# Mutating a nanobody against YtcD

The chosen site on YtcD, a putative bacterial helix-turn-helix transcriptional regulator, posed a problem of mixed chemistry. On this mostly helical surface, nonpolar side chains lie among hydroxyl groups and charges of both signs, so a binder has to cover greasy patches without leaving polar groups buried and unpaired.

Target sequence: MTQQERSMFNCPVEATLSLIGGKYKPIILWHLIKEPLHYMELQRLIPGATPKMLSQQLRGLETSGMISREVIPEKPPRTIYSLTEFGTSIIPVLDVMCTWGTDYLNGLNVKTPCQKQERG

Starting nanobody: QVQLQESGGGLVQTGGSLRLSCKASGRSIITYVMAWSRQAPGKQREFVASIRLSGIVTYYSGSVKGRFTVSRDNAKETVYLQMNDLKPEDSAVYYCAAGYPGGGLRSVEDYDYWGRGTQVTVSS

Predicted structure:
Amino acid sequence: MTQQERSMFNCPVEATLSLIGGKYKPIILWHLIKEPLHYMELQRLIPGATPKMLSQQLRGLETSGMISREVIPEKPPRTIYSLTEFGTSIIPVLDVMCTWGTDYLNGLNVKTPCQKQERG
Amino acid sequence: QVQLQESGGGLVQTGGSLRLSCKASGRSIITYVMAWSRQAPGKQREFVASIRLSGIVTYYSGSVKGRFTVSRDNAKETVYLQMNDLKPEDSAVYYCAAGYPGGGLRSVEDYDYWGRGTQVTVSS
Repeated sequence: MTQQERSMFNCPVEATLSLIGGKYKPIILWHLIKEPLHYMELQRLIPGATPKMLSQQLRGLETSGMISREVIPEKPPRTIYSLTEFGTSIIPVLDVMCTWGTDYLNGLNVKTPCQKQERG
Repeated sequence: QVQLQESGGGLVQTGGSLRLSCKASGRSIITYVMAWSRQAPGKQREFVASIRLSGIVTYYSGSVKGRFTVSRDNAKETVYLQMNDLKPEDSAVYYCAAGYPGGGLRSVEDYDYWGRGTQVTVSS
């Protein structure tokens, strides 16, 4: 990284957003916490994403080193996505986003289809 | 699959302190909400405390709030329970638990993996 590239970030939050900014990148990472997932499993978990958007977000995460992609030699071939070690390191940030968002939605009396069913 | 091992239990007098540790192996605890529960003789296992993946958000049962502190060190794959101002009713086997993140996670039923437990005995 050049000195000029390092000076492009005026705030550390900008650096974080350069890695996980985008409509679906944090959501993809969140779903990968439990286990590696095939493309169609991610599509099912994120039904609001078009296939084009999902593919673009996945490529961005792969290029930034947050996830890895493995091609399974089946007919037809399947791809599986996993968090890398680098991608795993951001999990605490995703968790704070989740808890903050949950508190926000509870204040609005809103449940989302994406959330696990809560246990009282 | 994560494996959990508790340590640090023992005999302590009322008003005393103990620190429990839970060492994890197999899978990193960074992916889990970590928790402590306890079971006294003749009673059902009860939730004690939990700490979310970030280490920032914690929950406590009413009976231990203000006296116990849960913490985690992801680099050491270890979770701690600092128990202060111990009372005879805190005597139990204490278990470490791990669960995948989601809503709730304040009941023993919410956790997927459990340790073997460590005995804490508080004498009068």

All structures and binding changes were computed rather than measured, with outcomes reflecting how a structure prediction model judged each variant's interface. Each candidate was compared with its parent, the best design up to that point.

## Y100V

Replacing Tyr100 in CDR3 with valine was predicted to weaken binding greatly. The tyrosine had rested against target Lys34, and without it the model could not place the nanobody with confidence. A short, branched side chain probably could not cover the lysine's hydrocarbon stem as a ring could. The starting design remained the parent.

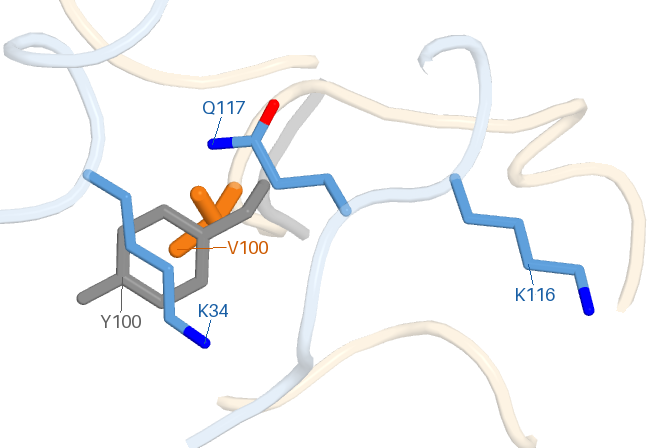
Y100V with target Lys34, Lys116 and Gln117, showing the old side chain in gray, the new one in orange and target residues in blue. Here and below, any dashes link polar atoms that lie close in one sampled model; the description keeps to bonds found in a majority of the models.

## L53P

With proline in place of Leu53 in CDR2, the nanobody was predicted to bind more tightly. Leucine had touched target Ile91 and Asp95 and made a backbone hydrogen bond to Asp95. Proline, which has no backbone NH, lost that bond but kept the packing and extended it to target Pro92.

Nearby, binder Ile30 shifted from target Thr88 to Ser89, binder Thr31 left target Ile33, and binder Arg52 lost its packing against Asp95 while keeping their salt bridge. A stiffer loop or a closer fit to the helix may have outweighed the losses. L53P was carried forward.

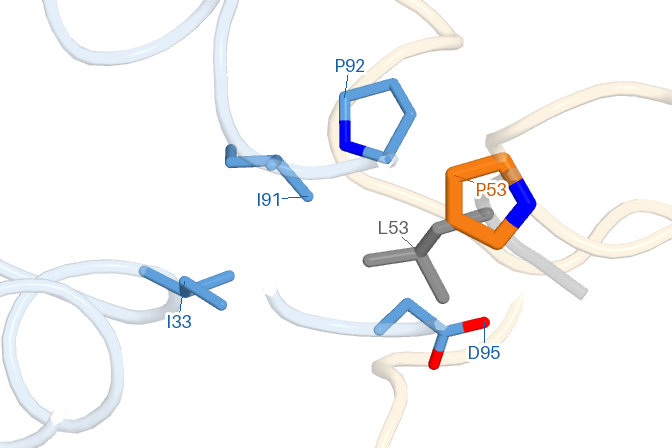
L53P with target Ile33, Ile91, Pro92 and Asp95.

## G104Y

The CDR3 mutation G104Y was predicted to be helpful. Glycine had made no consistent contact, whereas the tyrosine lay against target Thr102 and Asp103 and hydrogen-bonded to Asp103 and Asn106. A ring tipped with a hydroxyl seemed well suited to this polar stretch of helix, offering both surface to pack against and a bonding partner. This candidate became the parent.

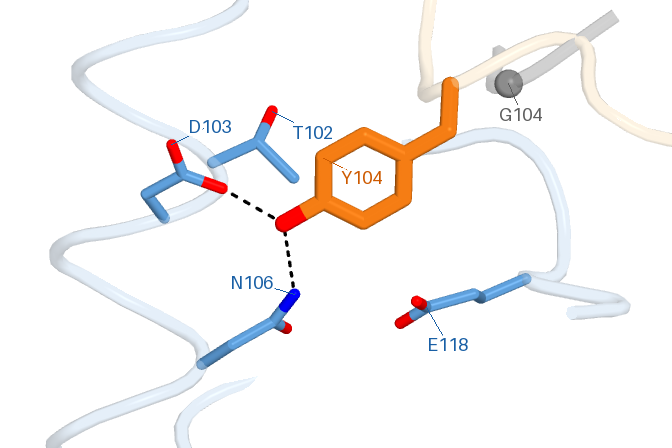
G104Y with target Thr102, Asp103, Asn106 and Glu118.

## I30Y

Changing Ile30 in CDR1 to tyrosine made the nanobody less likely to bind, by the model. Isoleucine had sat against target Ser89 and Pro92, but tyrosine retained only the Pro92 contact. The long, flat side chain may have fitted this turn of helix less well than a compact one. Ile30 stayed.

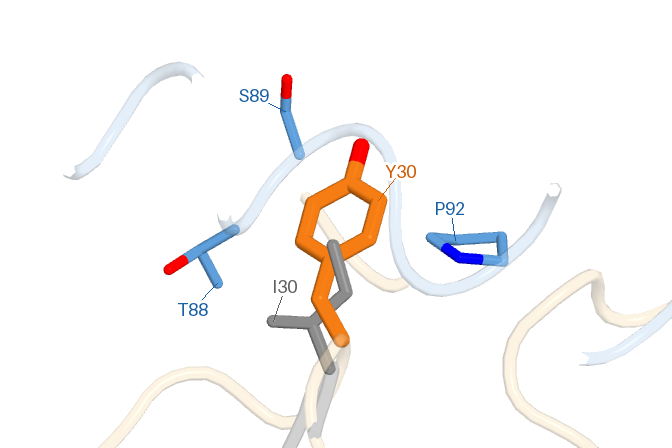
I30Y with target Thr88, Ser89 and Pro92.

## R52L

The candidate carrying R52L in CDR2 was predicted to bind far more weakly. Arginine had formed a salt bridge with target Asp95, and the leucine variant had no reliable binding arrangement. Loss of the charge pair was a likely cause, since leucine has nothing polar to offer a carboxylate. The mutation was dropped.

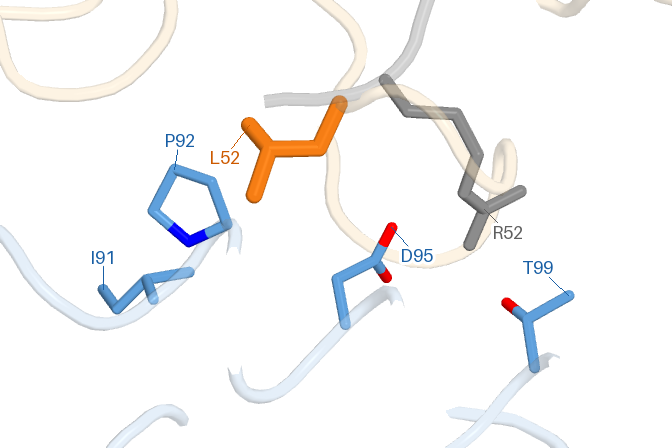
R52L with target Ile91, Pro92, Asp95 and Thr99.

## S107D

S107D in CDR3 left predicted binding about the same. Neither serine nor aspartate engaged the target consistently, so the added negative charge presumably had little to act on. The parent kept its serine.

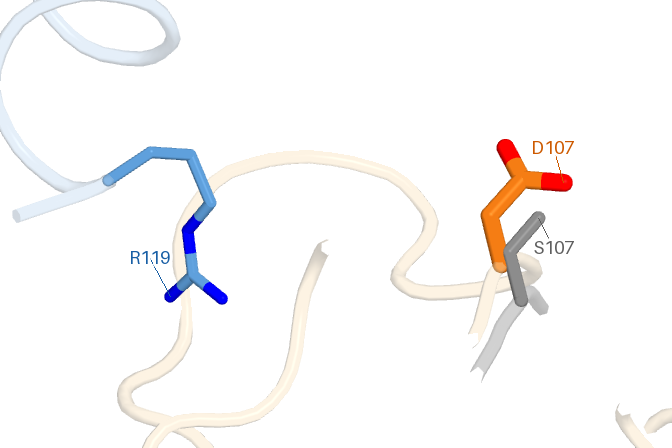
S107D with target Arg119.

## G103D

Aspartate in place of Gly103 in CDR3 was predicted to be harmless, though no improvement. Glycine had no lasting contact, and aspartate only grazed target Cys114 and Lys116. No salt bridge to the lysine appeared, suggesting that bringing opposite charges close was not enough here. The parent was unchanged.

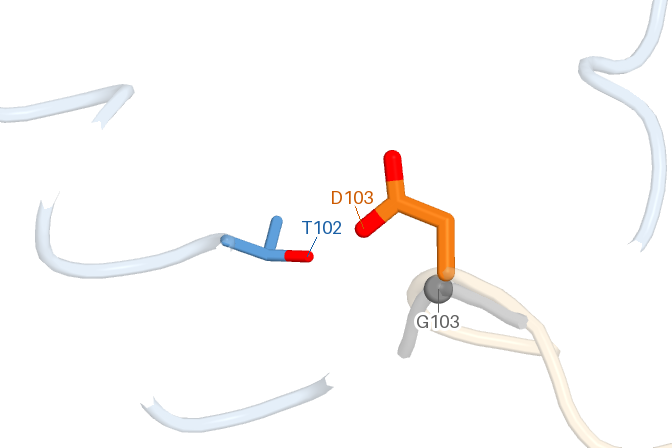
G103D with target Thr102.

## T31R

The model predicted tighter binding for T31R in CDR1. In the parent, threonine had simply leaned on target Ile91. Arginine preserved that contact and added hydrogen bonds to target Thr88 and the backbone of target Ile33, while binder Arg27 gave up its own bond to that backbone.

Arginine's value here appeared to lie in reach and hydrogen bonding, as it formed no salt bridge. Its stem can cover a nonpolar residue while its tip donates to oxygen atoms farther away. T31R joined L53P and G104Y in the parent.

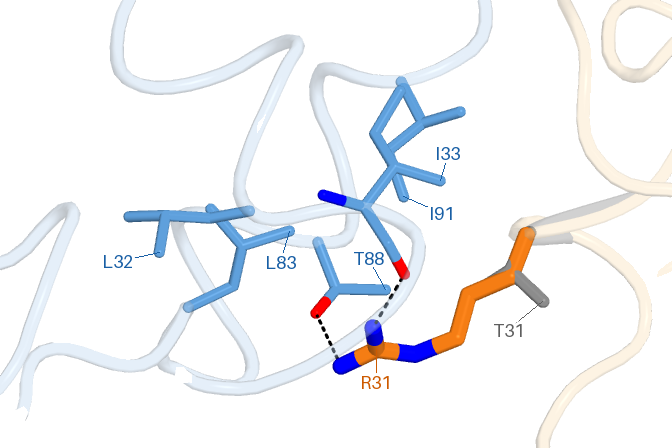
T31R with target Leu32, Ile33, Leu83, Thr88 and Ile91.

## P101Y

Exchanging Pro101 in CDR3 for tyrosine was predicted to be very harmful. Proline had packed against target Trp30, and tyrosine touched target Ile33 and Asp95 as well. Binder Ile30 gained contact with target Thr88 and Ile91, while binder Pro53 came away from target Pro92.

Broader contact therefore did not mean a better prediction. The contacts alone did not explain so large a decline, although losing proline's constraint on the loop may have contributed. Pro101 was retained.

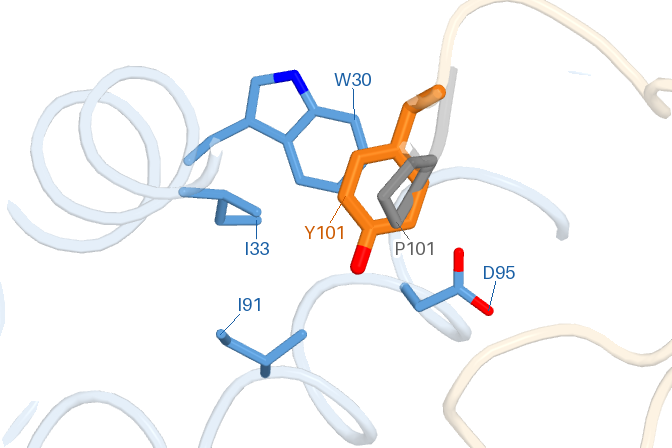
P101Y with target Trp30, Ile33, Ile91 and Asp95.

## G102P

By the model, G102P in CDR3 made binding less likely. Glycine had brushed target Trp30 and Lys116. Proline settled against Trp30 without touching Lys116, and binder Ile30 picked up target Thr88. These changes gave no clear reason for the result, but the loop may have needed a backbone shape open to glycine and closed to proline. The candidate was set aside.

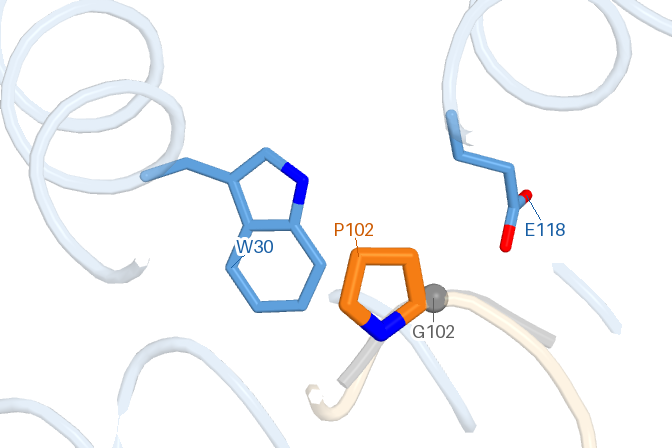
G102P with target Trp30 and Glu118.

## R52Y

Tyrosine in place of Arg52 in CDR2 gave much weaker predicted binding. In this parent, arginine lay against target Asp95 and Thr99 and formed the salt bridge to Asp95. With tyrosine, the model found no convincing placement for the nanobody. As with leucine, nonpolar bulk apparently could not replace the charge, even with a hydroxyl attached. Arginine was kept.

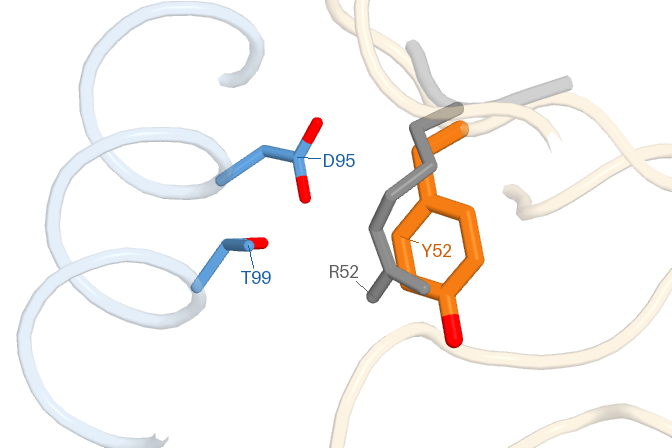
R52Y with target Asp95 and Thr99.

## R52Q

The R52Q candidate was far less likely to bind, according to the model. Glutamine still touched target Asp95 and hydrogen-bonded to target Thr99, but its neutral amide could not form a salt bridge. Aliphatic, aromatic and polar replacements had now all fared badly, which pointed to the positive charge, perhaps together with arginine's shape. The parent stood.

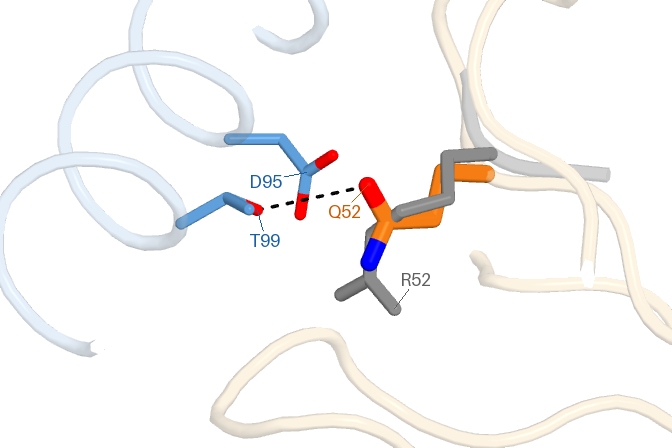
R52Q with target Asp95 and Thr99.

## Y100N

Y100N in CDR3 was predicted to be harmful. The parent's tyrosine covered target Ile33 and Lys34 and hydrogen-bonded to the Lys34 backbone, whereas asparagine kept only the packing against Lys34. New contacts from binder Ile30 to target Ile91 and from binder Pro101 to target Ile33 did not compensate. Together with Y100V, this suggested that the position benefited from tyrosine's length and broad ring, and Tyr100 remained.

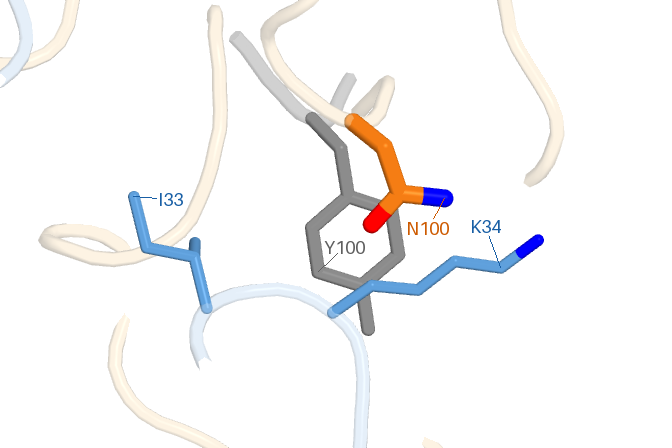
Y100N with target Ile33 and Lys34.

## E109A

Trimming Glu109 in CDR3 to alanine made no appreciable difference to predicted binding. The glutamate's backbone had hydrogen-bonded to target Arg119, while alanine had no persistent contact. That bond, near the end of the target chain, seemed to contribute little. The mutation was not carried forward.

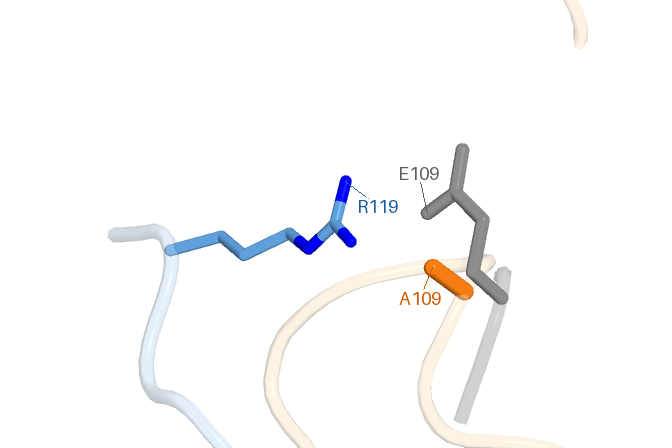
E109A with target Arg119.

## P101A

With alanine replacing Pro101 in CDR3, the nanobody was predicted to bind more weakly. Alanine still met target Trp30, and binder Ile30, Ser54 and Val57 gained contacts with target Ile91, Pro92 and Thr99, respectively. However, binder Pro53 lost its contact with Pro92, as it had in P101Y. Since both a larger and a smaller residue did worse, proline's ring may have held CDR3 in a shape that also let CDR2 sit well. The parent was retained.

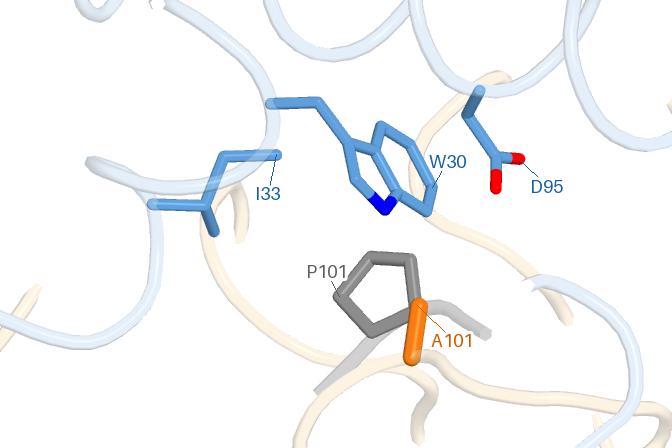
P101A with target Trp30, Ile33 and Asp95.

## T31R/L53P/G104Y

The best design overall combined T31R/L53P/G104Y, one mutation in each CDR. It was predicted to bind much more tightly than the starting nanobody, although the model was only moderately confident of its interface.

Final sequence: QVQLQESGGGLVQTGGSLRLSCKASGRSIIRYVMAWSRQAPGKQREFVASIRPSGIVTYYSGSVKGRFTVSRDNAKETVYLQMNDLKPEDSAVYYCAAGYPGGYLRSVEDYDYWGRGTQVTVSS

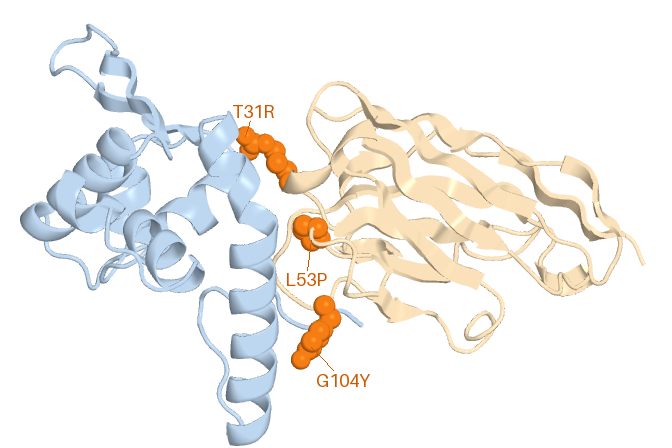
The final complex, with YtcD in pale blue, the nanobody in pale orange and the T31R/L53P/G104Y side chains as orange spheres.

## What the predictions favored against YtcD

Along the target's helical surface, the predictions favored arginine at binder position 52 to pair with target Asp95, and compact nonpolar residues, binder Ile30 and Pro53, around target Pro92. Long side chains that could both pack and hydrogen-bond carried much of the rest. Binder Arg31 linked target Ile33, Thr88 and Ile91, binder Tyr100 covered target Ile33 and Lys34, and binder Tyr104 reached target Thr102, Asp103 and Asn106. Beside target Trp30, the model preferred the binder's rigid Pro101 followed by its flexible Gly102.

The binder changes to avoid, by these predictions, were neutral replacements for Arg52, smaller residues in place of Tyr100, tyrosine at position 30, and disruption of the Pro101–Gly102 pair. Binder positions 103, 107 and 109 tolerated the charge changes tried but gained nothing from them.